# Shaping a nanobody against a DUF982 protein

The target is a DUF982 domain-containing protein from Frigidibacter, possibly a single domain of it. Its site is a largely helical surface with hydrophobic and charged side chains.

Target sequence: MADWIKAVRLADDHGGRGILSVRGPVQAEVLMSSDRWPGVEGQKMSEARRLNLFAITGLVADEVARNAFVAAAREGGLRIIES

Starting nanobody: QVQLVESGGGLVQAGASLRLSCAASGSLSGYRILMLGWYRQAPGKQRELVAAILAEDDYSNYADSVKGRFTISRDRAKNMVYLQMNSLKPEDTAVYYCNFLLLRGDTLLDSWGQGTQVTVSS

In silico complex, binder last:
């Protein structure tokens, strides 16, 4: 289980939580499973949690998990910051 | 400290079925279970995932080598996880390990059982 080649950086422009940097499926799952997820939850988040958990086991490719996480962040109203 | 105990292994003929069970001993207080799984390790090989089930919604996934033959399931009330193994092959011979993936605060933790031997003779 490895970090993504390119981290996902998120801004919550209206929540005051600053910028989050998520480097891989472990960090993504910890964030999404905690009370600290700053976005609104929805169907994309449910899919991202599944895919990131399975990426931790190796059943899902890490980049698939990354794409799902980005979709969940956008669904939640978070802005993706270019690195 | 959470300890897992596997049972249900044994020696069987090819084509037979076995059902593995895994029970948590000790307290899960303070932990959130994220995923439960079965791994296996044959002599001289790396431990490999066999099946996993997500704690929240019971969505499950399988290694390609066992799809259609093995079924993972769980009992939420008893914190048990099961592996129904049908159409067993000699290639399934391994020690099978139960795994709970847990969250405590910001830390993901693995809890593992001691393993149960499954031997499939031709």

Every structure and effect here comes from a computed model of the interface, not from measurement. Numbering runs sequentially along each chain, without an antibody scheme. Edits are always in the binder, and each variant is compared with the reference, the best design so far.

## Around the target's Phe54

Binder Met35 in CDR1 touches target Leu53, Phe54 and Thr57, and Tyr59 in CDR2 touches target Arg50 and Phe54. Does Met35Thr + Tyr59Gln favour predicted binding or disfavour it?

Result: Neither, it seems, so the reference stays. Thr35 retains only target Thr57, while Gln59 hydrogen-bonds to target Arg50. New polar contacts, including a salt bridge from binder Arg32 to target Glu29, may offset the lost packing.

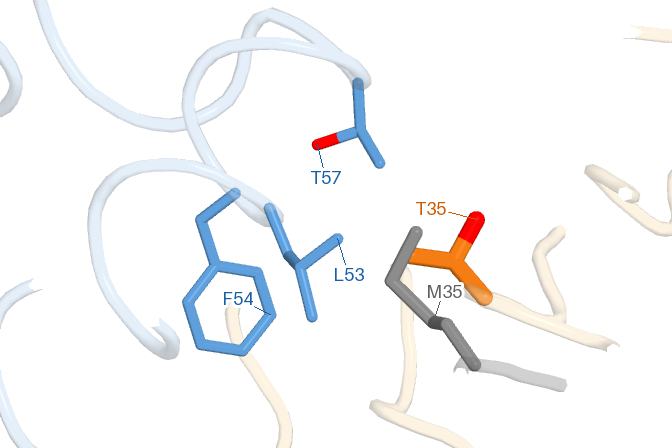
Met35Thr beside target Leu53, Phe54 and Thr57, with the old side chain gray, the new one orange and target residues blue. Throughout, dashed lines are the polar contacts of just the one model drawn; a bond that most other predictions lack is treated as absent in the text.

Binder Ser60 in CDR2 only grazes target Phe54. Statement: Ser60Ile would impair predicted recognition. True?

Result: True, recognition is expected to suffer. The variant has no reliable placement on the target, and so marginal a contact does not explain why.

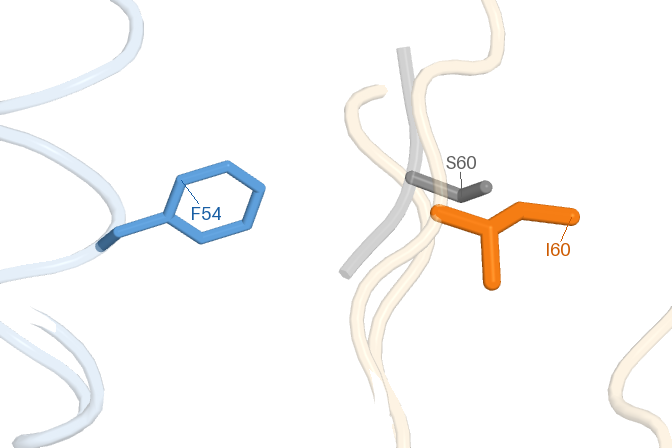
Ser60Ile near target Phe54.

Binder Tyr59 still lies against target Arg50 and Phe54. Is modelled binding tighter or looser after Tyr59Val?

Result: Tighter in the model, and this becomes the reference. Valine keeps both partners, suggesting that a compact hydrophobic group suffices and the aromatic ring is dispensable.

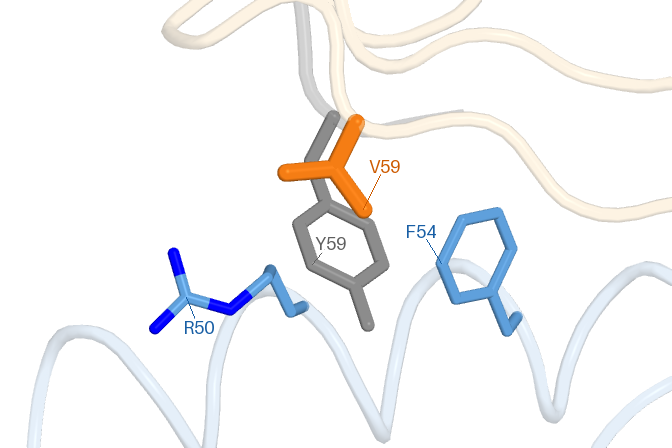
Tyr59Val beside target Arg50 and Phe54.

Binder Met35 now rests on target Leu53 and Thr57. Should Met35Phe go into an affinity-maturation round?

Result: No; it is predicted to undermine binding severely. No dependable binding arrangement emerges. A rigid ring may not fit where flexible methionine and small threonine do.

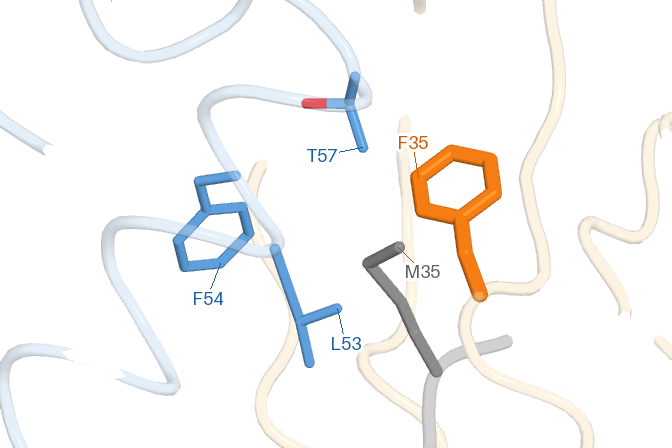
Met35Phe near target Leu53, Phe54 and Thr57.

Binder Leu34 in CDR1 touches target Leu53, Ala52 in CDR2 touches target Phe54, and Leu108 in CDR3 touches target Val26 and Val30. Is Leu34Pro + Ala52Tyr + Leu108Val harmful or helpful?

Result: Harmful, by prediction. Pro34 and Tyr52 keep their partners, but the binder shifts, putting Val108 against target Met1, Val26 and Ile56. Binder Met35 and framework Leu49 lose target Thr57. Tyrosine's bulk or proline's constraint could cause the movement.

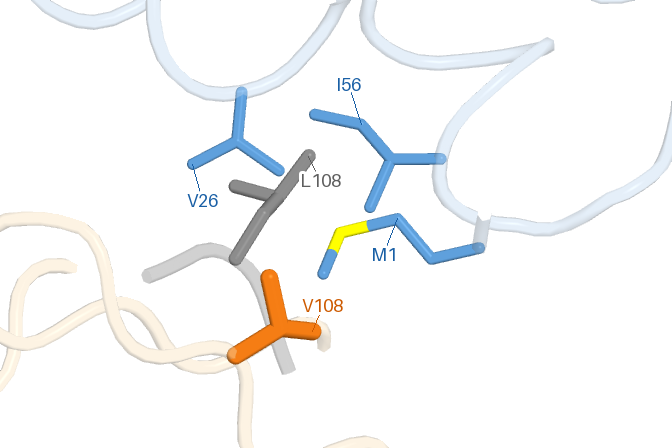
Leu108Val with target Met1, Val26 and Ile56, the old binder laid onto the new pose.

## CDR2 and its neighbouring loops

Binder Arg32 in CDR1 hydrogen-bonds to the backbone of target Ser33 and lies near target Arg49. Asp57 in CDR2 forms a salt bridge with target Arg50. Would you expect Arg32Tyr + Asp57Tyr to keep, gain or lose binding?

Result: It is predicted to lose binding heavily, and its position on the target becomes uncertain. Tyrosine cannot replace aspartate's charge, a plausible cause, although either edit could contribute.

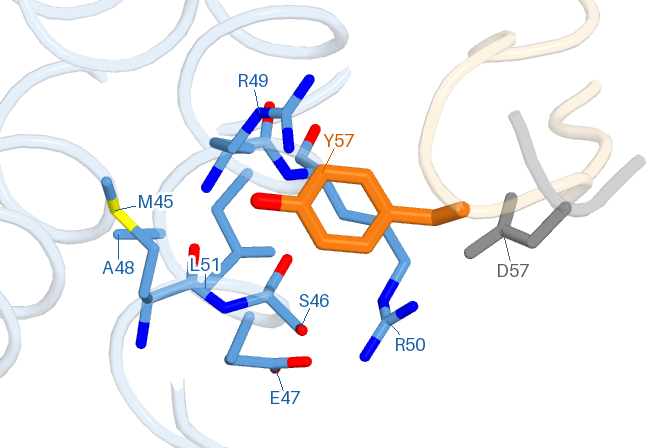
Asp57Tyr near target Met45 through Leu51, the variant laid onto the earlier design's pose.

In CDR2, binder Ala52 touches target Phe54, Leu54 touches target Arg50, Leu53 and Phe54, and Asn61 touches target Phe54 and Leu59. Does Ala52Ser + Leu54Phe + Asn61Arg favour predicted binding or disfavour it?

Result: It disfavours it in the model. The new phenylalanine keeps leucine's partners, but Ser52 scarcely reaches target Phe54, and Arg61 sits near the like charge of target Arg50. Repulsion and thinner packing may both matter.

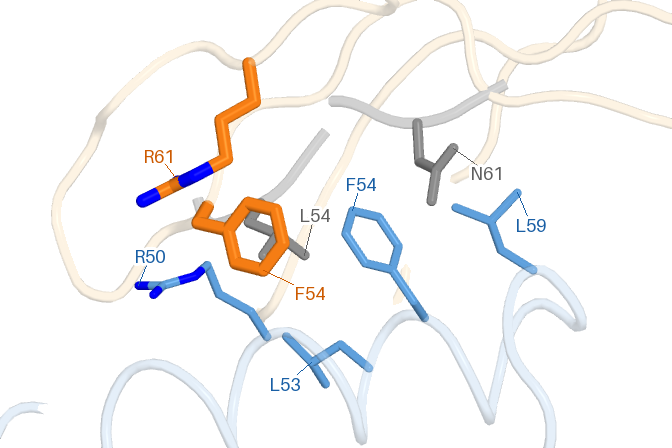
Leu54Phe and Asn61Arg with target Arg50, Leu53, Phe54 and Leu59.

Binder Asn61 lies on target Phe54 and Leu59, and binder Leu108 on target Val26 and Val30. Statement: Asn61Lys + Leu108Lys would impair predicted recognition. True?

Result: True, recognition is expected to weaken. Lys61 adds target Val60, while Lys108 loses target Val30. Both place charges against hydrophobic surface, which probably costs more than the added contacts return.

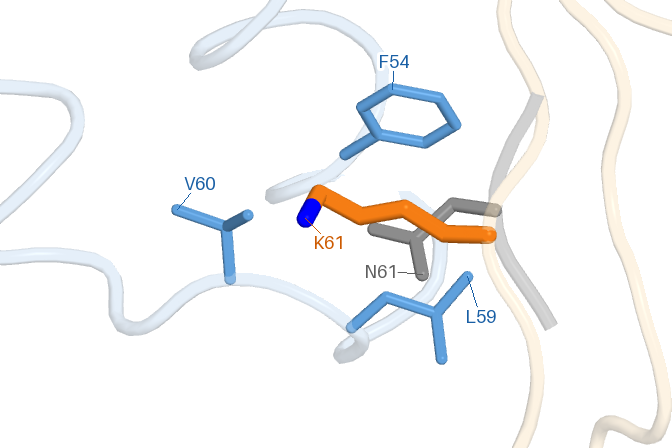
Asn61Lys beside target Phe54, Leu59 and Val60.

Binder Leu54 spans target Arg50, Leu53 and Phe54. Is modelled binding tighter or looser after Leu54Pro?

Result: Looser in the model. Proline misses target Arg50, binder Val59 loses target Phe54, and binder Asp106 loses its salt bridge to target Arg36. Shorter reach and a constrained backbone may disturb the loop's fit.

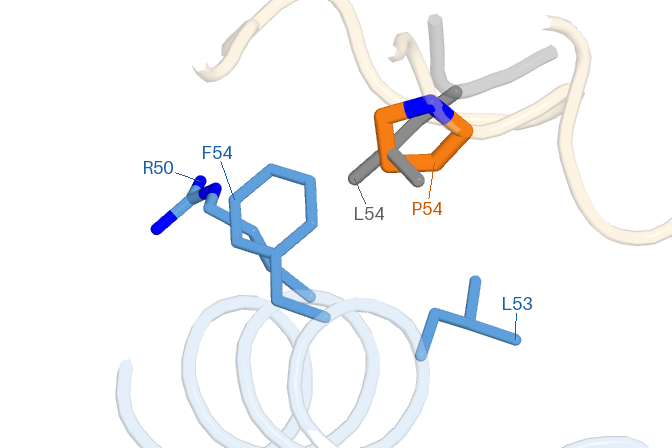
Leu54Pro beside target Arg50, Leu53 and Phe54.

Binder Leu54 has those same partners, Leu101 in CDR3 brushes target Leu53, and Leu108 covers target Val26 and Val30. Should Leu54Ile + Leu101Met + Leu108Phe go forward to maturation?

Result: No; computed binding declines. Ile54 preserves leucine's contacts and Met101 reaches target Ile56, but Phe108 retains only target Val26. Side-chain shape may matter, though the contacts offer no clear explanation.

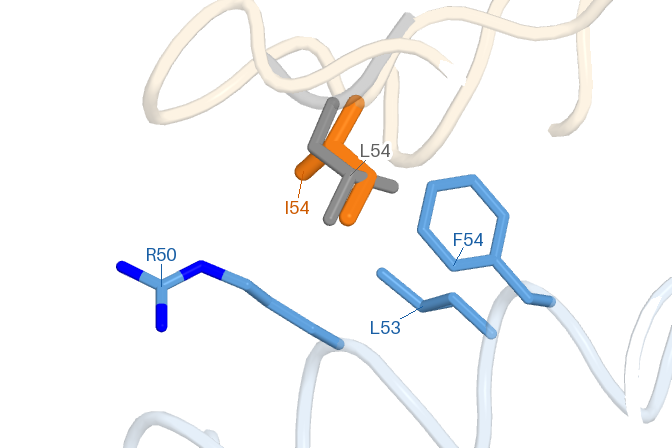
Leu54Ile with target Arg50, Leu53 and Phe54.

## The charged rim and the Val26 patch

Binder Glu56 in CDR2 forms a salt bridge with target Arg49, while binder Leu108 touches target Val26 and Val30. Is Glu56Arg + Leu108Val harmful or helpful?

Result: Helpful, by prediction, and both edits enter the reference. Arg56 forms a salt bridge with target Glu41 and lies along target Arg49 despite their like charges. Val108 keeps target Val26. The new charge pairing may outweigh the repulsion, but neither edit is tested alone.

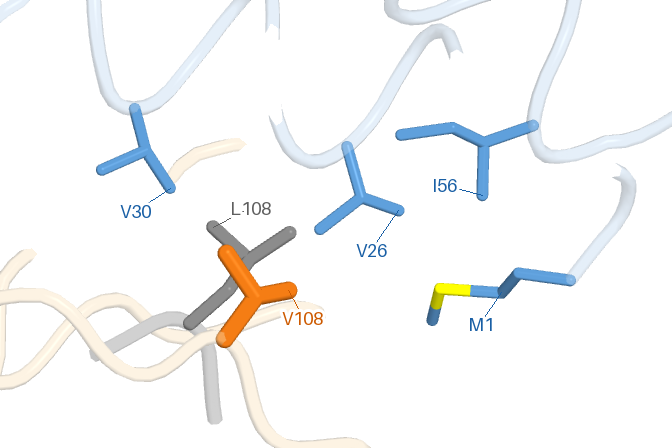
Leu108Val near target Met1, Val26, Val30 and Ile56.

Binder Leu34 now touches target Glu29 and Leu53. Binder Ser60 skims target Phe54, and Leu103 in CDR3 skims target Val30 and Ser33. Would you expect Leu34Lys + Ser60Thr + Leu103Gln to keep, gain or lose binding?

Result: It is predicted to gain binding and becomes the reference. Lys34 forms a salt bridge with target Glu29, although target Arg49 is close. Thr60 and Gln103 remain peripheral, making the bridge a likely but unproven explanation.

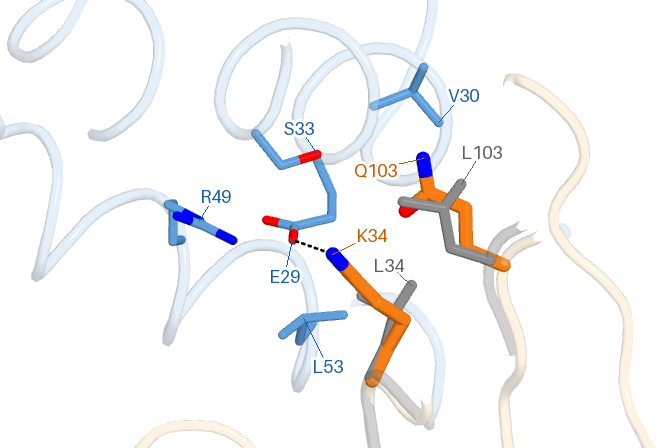
Leu34Lys and Leu103Gln with target Glu29, Val30, Ser33, Arg49 and Leu53.

Binder Lys34 pairs with target Glu29, and binder Leu54 covers target Arg50, Leu53 and Phe54. Does Lys34Thr + Leu54Val favour predicted binding or disfavour it?

Result: It strongly disfavours it in the model. Thr34 only brushes target Leu53, and Val54 loses target Arg50. Binder Arg32 takes over the bridge to target Glu29, apparently without compensating for the shorter side chains.

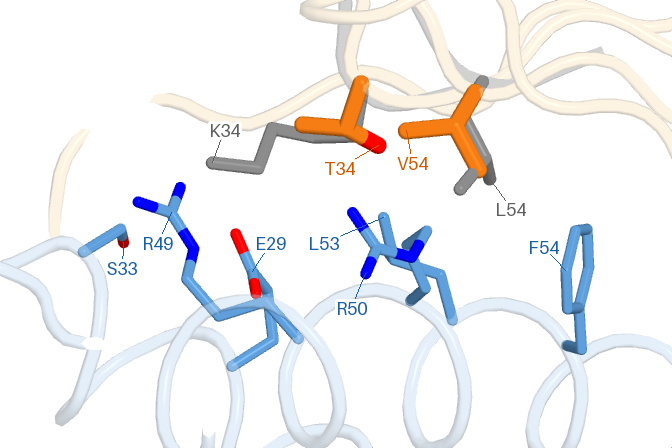
Lys34Thr and Leu54Val with target Glu29, Ser33, Arg49, Arg50, Leu53 and Phe54.

Binder Gln103 lightly contacts target Val30 and Ser33, and binder Val108 rests on target Val26. Statement: Gln103Arg + Val108Ile would impair predicted recognition. True?

Result: True, and the expected loss is large. Arg103 meets target Val30 and hydrogen-bonds to target Ser33, while Ile108 adds target Glu29 and Val30. Binder Lys34 loses its packing against target Glu29, perhaps through crowding, but these mostly added contacts explain the drop poorly.

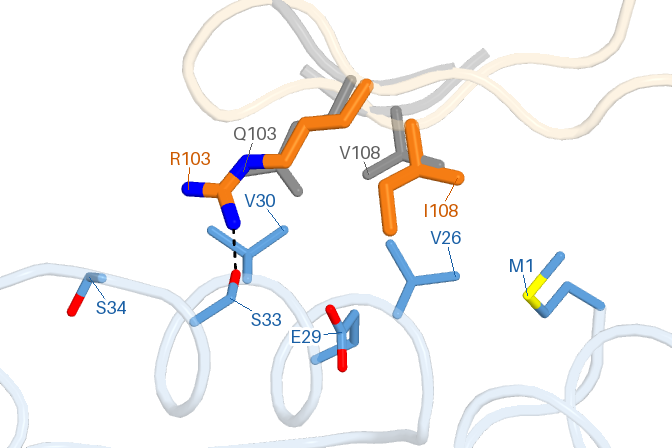
Gln103Arg and Val108Ile with target Met1, Val26, Glu29, Val30, Ser33 and Ser34.

Binder Lys34 and Arg56 form salt bridges with target Glu29 and Glu41, respectively. Is modelled binding tighter or looser after Lys34Tyr + Arg56Tyr?

Result: Much looser in the model. Tyr34 lies against target Glu29 and Leu53, and Tyr56 against target Arg49, but both bridges vanish. Aromatic packing seems a poor substitute for charge pairing here.

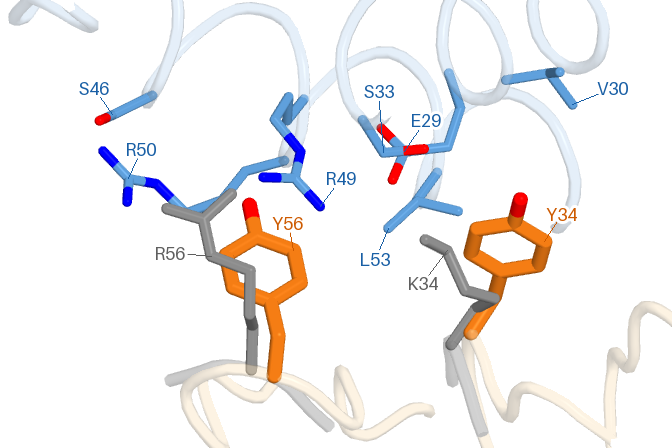
Lys34Tyr and Arg56Tyr with target Glu29, Val30, Ser33, Ser46, Arg49, Arg50 and Leu53.

Binder Asp57 pairs with target Arg50, while binder Thr60 grazes target Phe54. Should Asp57Ser + Thr60Ile go forward to maturation?

Result: No; predicted binding falls sharply. Ser57 makes no persistent contact, and Ile60 stays peripheral. The lost salt bridge is a likely factor, but isoleucine at position 60 is also unfavourable alone, so the cause may be shared.

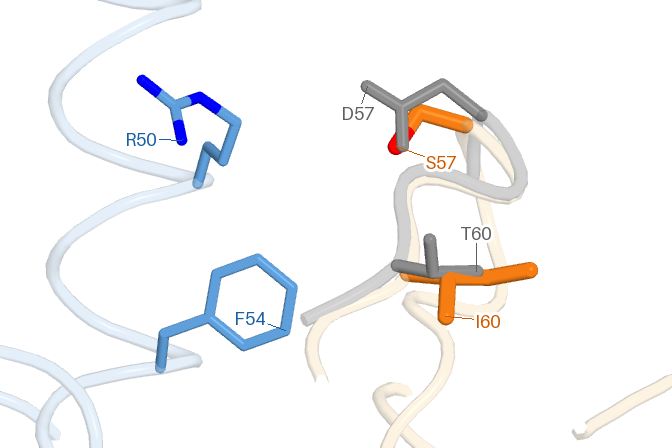
Asp57Ser and Thr60Ile near target Arg50 and Phe54.

## What this target wants

The best design carries Leu34Lys + Glu56Arg + Tyr59Val + Ser60Thr + Leu103Gln + Leu108Val. It is predicted to bind far better than the start, with a confidently modelled interface.

Final nanobody: QVQLVESGGGLVQAGASLRLSCAASGSLSGYRIKMLGWYRQAPGKQRELVAAILARDDVTNYADSVKGRFTISRDRAKNMVYLQMNSLKPEDTAVYYCNFLLQRGDTVLDSWGQGTQVTVSS

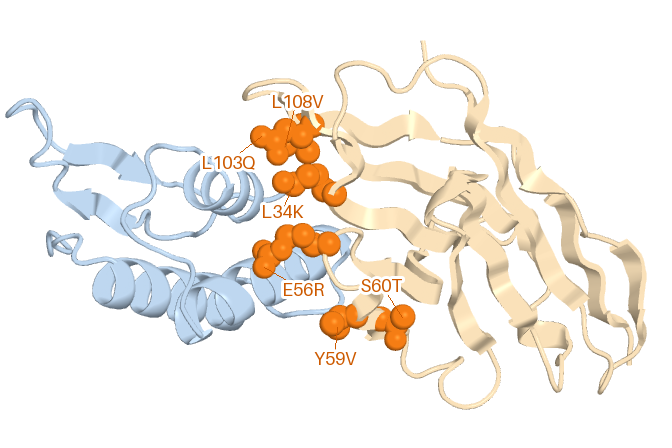
The whole final complex, with the target pale blue, the binder pale orange and side chains that differ from the start as orange spheres.

The predictions favour a compact hydrophobic centre. Binder Met35, Leu49, Ala52, Leu54 and Val59, joined by neutral Asn61, cover the surface formed by target Leu53, Phe54, Thr57 and Leu59. Binder Val108 adds a small hydrophobic contact with target Val26.

Around that centre, they favour matched charges: binder Lys34 for target Glu29, Arg56 for target Glu41, and Asp57 for target Arg50. These preferences come from combined edits, so their separate contributions remain uncertain.

The clearest things to avoid are phenylalanine at binder position 35, proline at 54 and isoleucine at 60, each unfavourable alone. With less certainty, the predictions also discourage removing those charges, placing positive side chains at 61, or enlarging 103 and 108 together. Here, well-matched side chains appear to matter more than additional contacts.